A methionine sits on a helix of the Lsr2 protein from Caudoviricetes, a greasy side chain with lysines and glutamates for neighbours. Here an antibody Fv is modelled against that helix and the strands and loops nearby. All the structures and binding effects that follow are computed, and none is measured.

The target sequence is MARVTHVSVLDDLDGRPIDDGDANAVPFSFRGVDYVIDLRTSNVMKFEKALEKWIEHANRVGGRKRSTRIAASALGRREQLKQIREWARGEGYDVSDRGKVPEDVIEAFEAANA

The starting antibody is VH: EVQLVESGGGLVQPGKSLKLSCEASGFTFSSYWMHWVRQAPGRGLESVAYISLNSAIIKYADAVKGRFTVSRDNAKNLLFLQMNILKSEDTAMYYCARFNYILDYWGQGTMVTVSS VL: DIQMTQSPSSLPASLGDRVTINCQASQDIDDELNWYQQKPGKAPKLLIYYADELDDGVPSRFSGSGSGRDSSFTISSLESEDIGSYYCQQFYSDKITFGPGTKLEIK

Predicted complex (target, then binder):
């Protein structure tokens, strides 16, 4: 008998369960402190709306599009590694379907996709 | 004033493709999520797809996953819906709507008819 | 997925009547529910958001209430321009769903 483990993420704002695949890890910084908040999509929209008037009047000083990817959860990291493995096999690297990706492969992926 | 104008609808045969466009004006397009909603003749409203302001979040109805692709060009104030492998059940009026937890402005729609 | 139901599906009413349309979700959606009006041949129009907040310019004869699974929409005194279809819509889930609609007609 096959079993599937279900992992539920709770929304950090309202404590409600987030459906599989619907969790959004939202990084932000305030006064020099970095945060990540897990939100369901509805609360992402509310968060963005709450910040709208402040952002409209602010001067953007960072946030490069190619800056470091933010790993929000174990699911986000696994998907990132899956993409790297798929790219690497297409390029001719000998990588396994699971487990650690060699550092030289990660560096090659980042260089080719920068 | 906020305006949303859909285009690209028409009569197509099953299995063919069609690309819808929505041109936005009167607001900062890149600050809003956008939504495609459809309505089959004589039927109710059905969410098709939506896309966040920076395209980081994209969601599809189950009925269209793998066949439809939503995208946006924030520099040109355009929202797109690429519809592949069209089926007769895709026949509907397709509306473009501005989305910010509510669908507060809607276009007038573009009709897509899928018939042999 | 969150299924939405509405009752009644069709509602004939007389001018001046108090009209109530009910909406039920298959799970608790808190107050994350909107109401839309669609007049014949027109695009839908937002009336109420967050279950009970009137959008700007919406006449005060329209109101909404409810939370959890059950919400209602009321027209306190029906006017002829209120003919059309009314849809509830939840935004609690990332899979946005609408109710099947209620067609409001003058009898």

Antibody residues are marked HC or LC for heavy or light chain and numbered sequentially along each; unmarked residues belong to Lsr2. At the outset, HC Trp33, HC Phe99 and HC Tyr101 surround Met45, while the light chain faces Arg16, Arg40 and Lys46. Each mutant is built on, and compared with, the best design so far, called the template.

What happens with LC p.Asp30Tyr and LC p.Asp31Glu? The mutant is predicted to improve binding and becomes the template. LC Tyr30 gives up the aspartate's salt bridge to Arg16 but still lies against it, and the longer LC Glu31 takes over the bridge. The arginine thus has both an aromatic and an acidic partner, a plausible source of the gain.

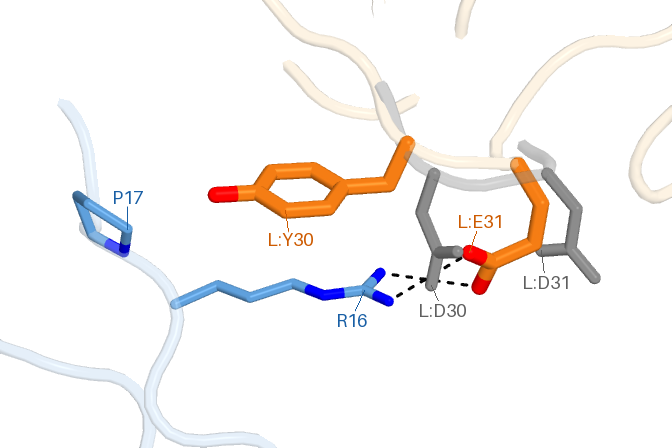
LC p.Asp30Tyr and LC p.Asp31Glu near Arg16 and Pro17, with old side chains gray, new ones orange and target residues blue. Throughout, dashed lines are the polar contacts of just the one model drawn; a bond that most other predictions lack is treated as absent in the text.

How do HC p.Tyr50Trp, LC p.Tyr30Leu and LC p.Phe91Tyr fare? The modelled interface deteriorates sharply, so the template stays. The original rings touched Thr41, Arg16 and Ser42, respectively. The mutant cannot be placed reliably on the target, leaving no contacts to explain the drop.

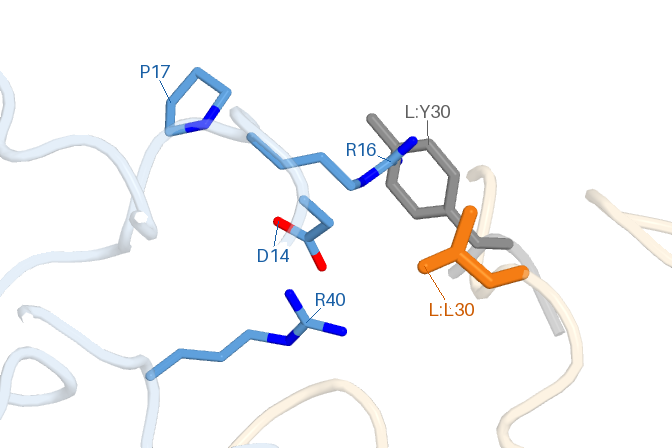
LC p.Tyr30Leu with Asp14, Arg16, Pro17 and Arg40.

What about HC p.Leu53Lys, HC p.Ile57Val and LC p.Tyr30Asp? This is expected to be a far weaker binder and is discarded. HC Leu53 rested on Glu48, HC Ile57 grazed Asn24 and Val44, and LC Tyr30 met Arg16. With no trustworthy placement for the mutant, the cause remains open.

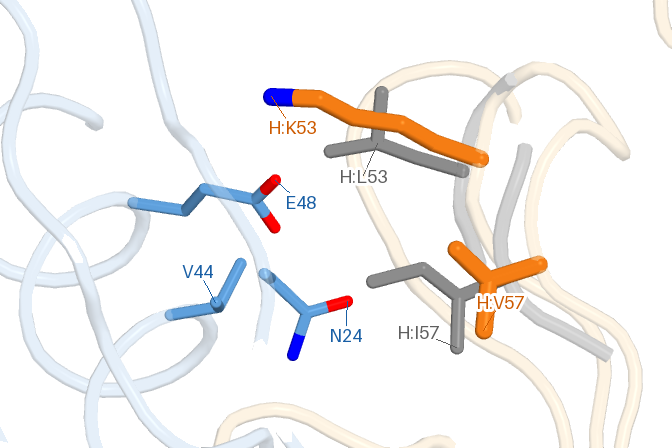
HC p.Ile57Val and HC p.Leu53Lys laid onto the template's pose, near Asn24, Val44 and Glu48.

Where do HC p.Leu53Arg, HC p.Ile102Pro and LC p.Gln27Lys lead? The modelled interface improves, and all three are carried forward. HC Arg53 keeps the leucine's contact with Glu48 and forms salt bridges to Glu48 and Glu52. LC Lys27 pairs with Asp19, which the glutamine only brushed. Position HC 102 makes no lasting contact either way, so matching these acids is the likeliest explanation.

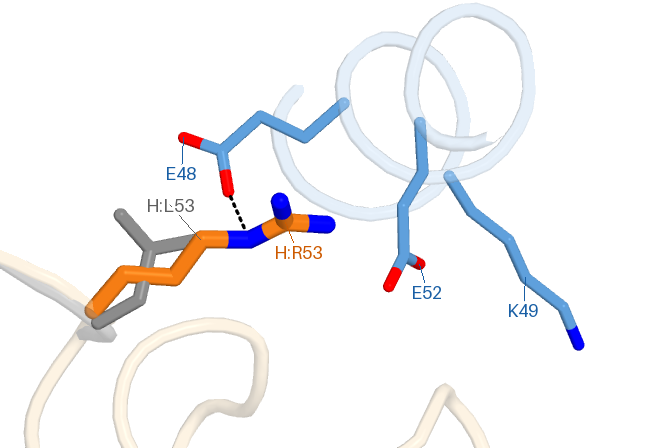
HC p.Leu53Arg beside Glu48, Lys49 and Glu52.

What comes of HC p.Ser31Tyr with HC p.Tyr32Ile? Predicted binding is essentially unchanged, and the template is kept. HC Tyr31 covers Glu52 and Glu56, where serine only skimmed Glu52, and HC Ile32 adds little. HC Asn100 gains a hydrogen bond to Lys49, but HC Arg53 loses its bridge to Glu52, so the effects may cancel.

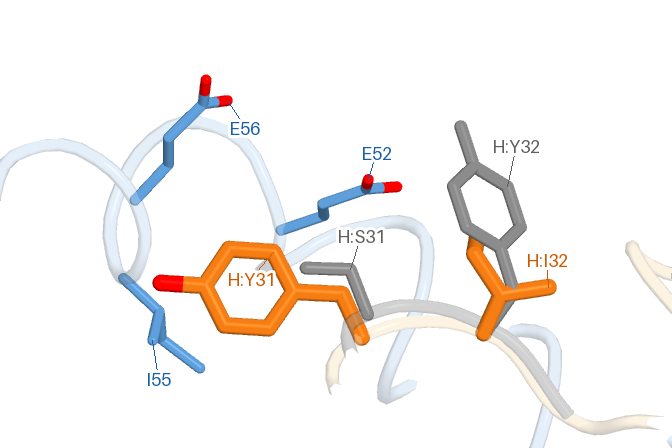
HC p.Ser31Tyr and HC p.Tyr32Ile near Glu52, Ile55 and Glu56.

Suppose we make HC p.Phe99Trp, LC p.Glu32Tyr and LC p.Phe91Asn? Together they are predicted to impair binding and are dropped. HC Trp99 keeps Met45 and reaches Thr41, but LC Asn91 abandons the phenylalanine's hold on Thr41, Ser42 and Met45. LC Tyr32 hydrogen-bonds to Asp14 and Arg16, whereas the glutamate bridged Arg16, Arg40 and Lys46. That basic cluster probably prefers an acid.

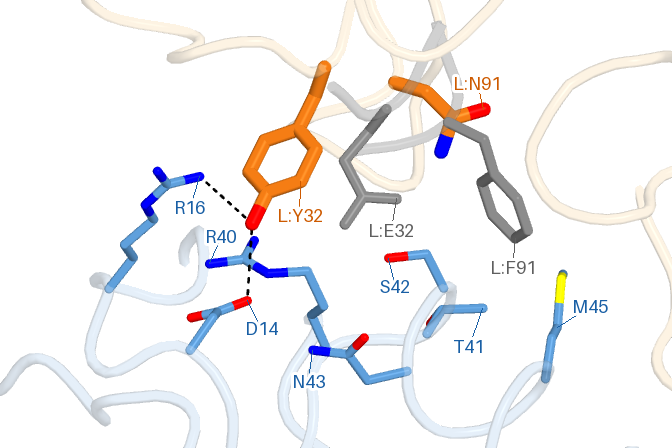
LC p.Glu32Tyr and LC p.Phe91Asn with Asp14, Arg16, Arg40, Thr41, Ser42 and Met45.

How does the target take HC p.Arg53Pro, HC p.Tyr101Val and LC p.Asp94Leu? The modelled interface deteriorates, and the template stands. Proline forfeits the bridges to Glu48 and Glu52, and HC Val101 touches Met45 and Lys49 instead of Lys46. LC Leu94 removes a like-charge encounter with Asp22 but also loses a backbone hydrogen bond to it. The whole antibody shifts, further blurring the cause.

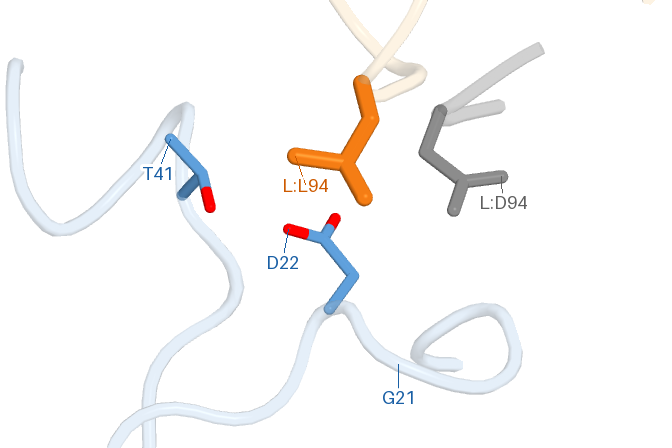
LC p.Asp94Leu beside Gly21, Asp22 and Thr41.

What follows from HC p.Ser31Arg, LC p.Tyr92Phe and LC p.Ile96Val? The result is expected to be a stronger binder and becomes the template. HC Arg31 lies along Glu52 and Glu56, as tyrosine did earlier, and also forms a salt bridge with Glu56, which may be the difference. LC Phe92 stays against Arg16 and Arg40, trading a hydrogen bond to the Pro17 backbone for one from its own backbone to Arg40. Neither residue at LC 96 steadily touches the target, while HC Asn100 now bonds to Lys49.

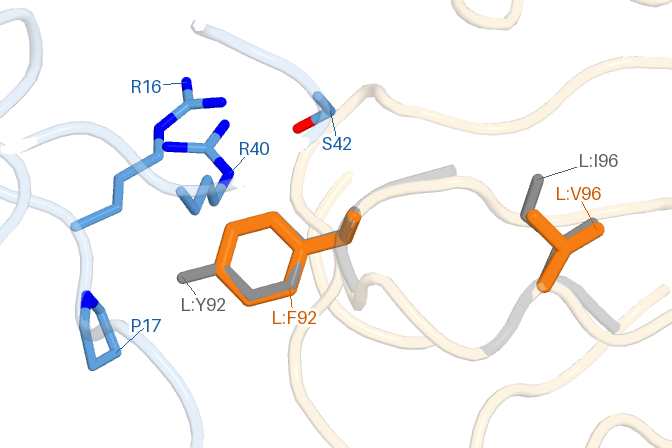
LC p.Tyr92Phe and LC p.Ile96Val with Arg16, Pro17, Arg40 and Ser42.

What do LC p.Phe92Leu, LC p.Ser93Ile and LC p.Asp94Phe do? They are predicted to impair binding and are not kept. LC Leu92 holds Arg40 but lets go of Arg16, and LC Ile93 touches Asp19 without the serine's hydrogen bond. LC Phe94 adds contact with Gly21, yet greasy side chains may be poor partners for this acidic loop.

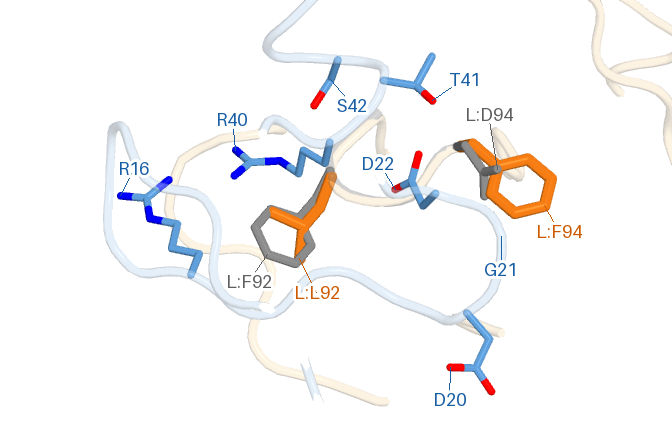
LC p.Asp94Phe and LC p.Phe92Leu with Arg16, Gly21, Asp22, Arg40, Thr41 and Ser42.

And HC p.Ile57Leu, LC p.Lys27Ala and LC p.Glu31Tyr? A weaker binder is expected, so the template remains. HC Leu57 meets Thr41 rather than Val44. The light-chain mutations erase the salt bridges to Asp19 and Arg16 and put nothing in their place, probably the main cost.

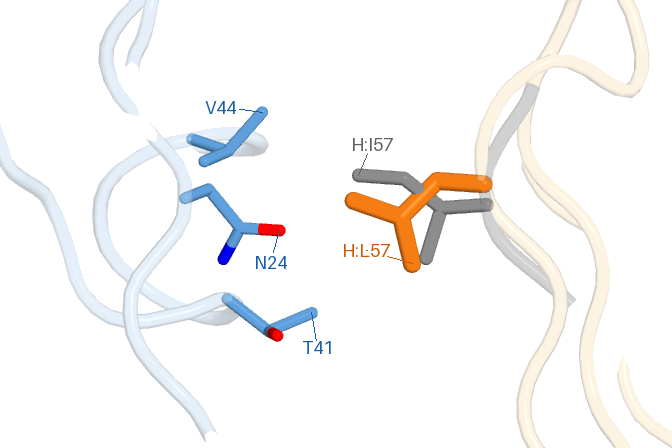
HC p.Ile57Leu near Asn24, Thr41 and Val44.

How about HC p.Arg31Leu, LC p.Phe92Val and LC p.Asp94Glu? The modelled interface deteriorates, and the mutant is set aside. HC Leu31 touches Glu56 but cannot pair with its charge. LC Val92 seems too small to span Arg16 and Arg40 as the ring did. LC Glu94 keeps the like charge near Asp22 while losing Thr41.

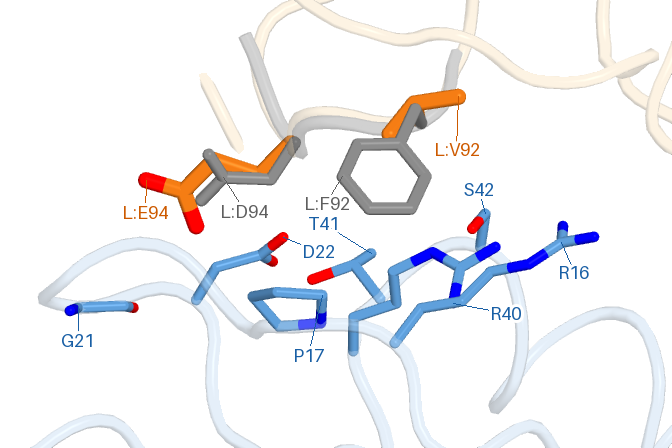
LC p.Asp94Glu and LC p.Phe92Val with Arg16, Gly21, Asp22, Arg40 and Thr41.

What is the effect of HC p.Phe99Pro with LC p.Asp94Lys? The pair is predicted to impair binding severely and is rejected. Proline leaves Met45, and HC Trp33 no longer nestles against Val44 and Glu48, suggesting a disturbed aromatic core. LC Lys94 bonds to the Gly21 backbone but forms no salt bridge with Asp22, and it loses Thr41.

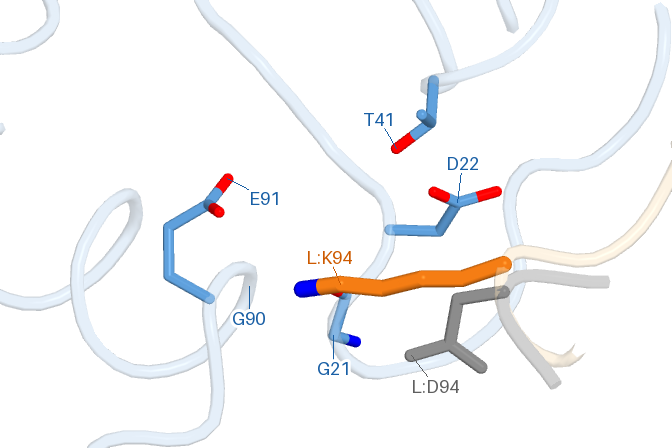
LC p.Asp94Lys near Gly21, Asp22 and Thr41.

What if we combine HC p.Arg31Asn, HC p.Arg53Tyr and LC p.Asp94Arg? This mutant is expected to be a weaker binder, leaving the template in place. The bridges to Glu48, Glu52 and Glu56 vanish, as HC Asn31 disengages and HC Tyr53 only brushes Glu48. LC Arg94, like lysine, finds the Gly21 backbone without pairing with Asp22. An opposite charge nearby does not guarantee a salt bridge.

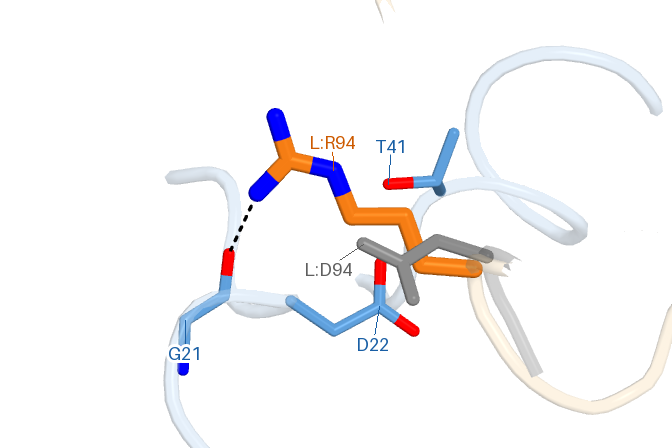
LC p.Asp94Arg beside Gly21, Asp22 and Thr41.

How do HC p.Arg31Phe, HC p.Arg53Lys and HC p.Tyr101Lys compare? The modelled interface deteriorates, and none is retained. HC Phe31 covers Glu52 and Glu56 without a salt bridge, and HC Lys53 pairs with Glu48 but misses Glu52, perhaps for lack of arginine's broad charged tip. HC Lys101 sits by Ser42 and Met45, giving up the tyrosine's contact with Lys46.

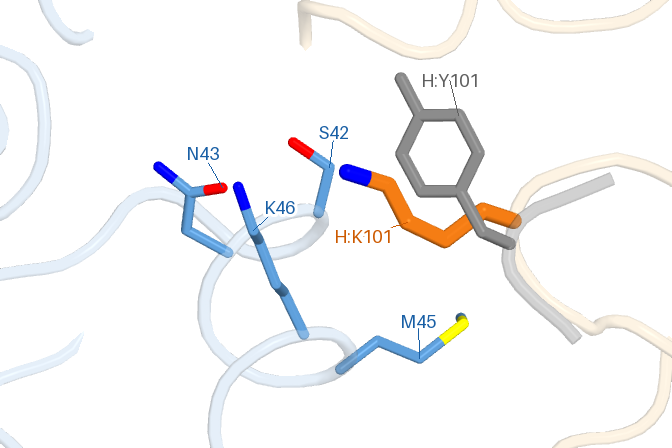
HC p.Tyr101Lys with Ser42, Asn43, Met45 and Lys46.

What do HC p.Trp33Phe and LC p.Tyr30Asp bring? They are predicted to impair binding, and the template holds. HC Phe33 keeps Thr41 and Met45 but loses Val44 and Glu48, having no ring NH to donate to the glutamate. LC Asp30 swaps aromatic contact with Arg16 for a salt bridge, while the antibody shifts and its bridges to Glu52 and Asp19 break.

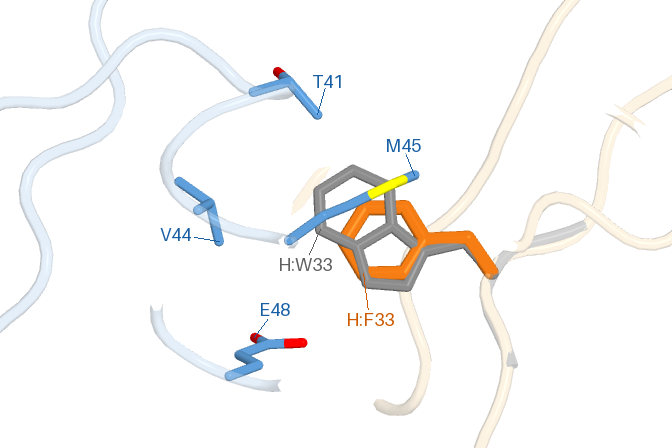
HC p.Trp33Phe near Thr41, Val44, Met45 and Glu48.

The best design carries HC p.Ser31Arg, p.Leu53Arg and p.Ile102Pro, with LC p.Gln27Lys, p.Asp30Tyr, p.Asp31Glu, p.Tyr92Phe and p.Ile96Val. It is expected to be a far stronger binder than the start, although its modelled interface carries only moderate confidence.

Its sequence is VH: EVQLVESGGGLVQPGKSLKLSCEASGFTFSRYWMHWVRQAPGRGLESVAYISRNSAIIKYADAVKGRFTVSRDNAKNLLFLQMNILKSEDTAMYYCARFNYPLDYWGQGTMVTVSS VL: DIQMTQSPSSLPASLGDRVTINCQASKDIYEELNWYQQKPGKAPKLLIYYADELDDGVPSRFSGSGSGRDSSFTISSLESEDIGSYYCQQFFSDKVTFGPGTKLEIK

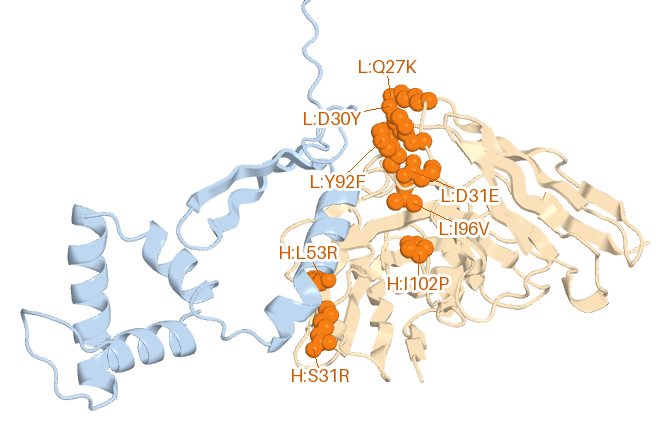
The final complex, with Lsr2 pale blue, the antibody pale orange and side chains that differ from the start as orange spheres.

Because the mutations came in groups, what this target wants is inferred from patterns. The predictions favor an aromatic core over Thr41, Ser42, Val44 and Met45, made of HC Trp33, HC Tyr50, HC Phe99 and LC Phe91, with HC Ile57 at its edge and HC Tyr101 on Lys46. Around it they favor matched charges: arginines at HC 31 and HC 53 for Glu48, Glu52 and Glu56, lysine at LC 27 for Asp19, and glutamates at LC 31 and LC 32 for the patch of Arg16, Arg40 and Lys46. Rings at LC 30 and LC 92 appear to suit the target's arginines.

The predictions argue against shrinking the core's rings, putting proline at contact positions or neutralizing salt-bridge partners. They also favor keeping LC Asp94 despite its like charge with Asp22, since every mutant that replaces it is predicted to bind more weakly.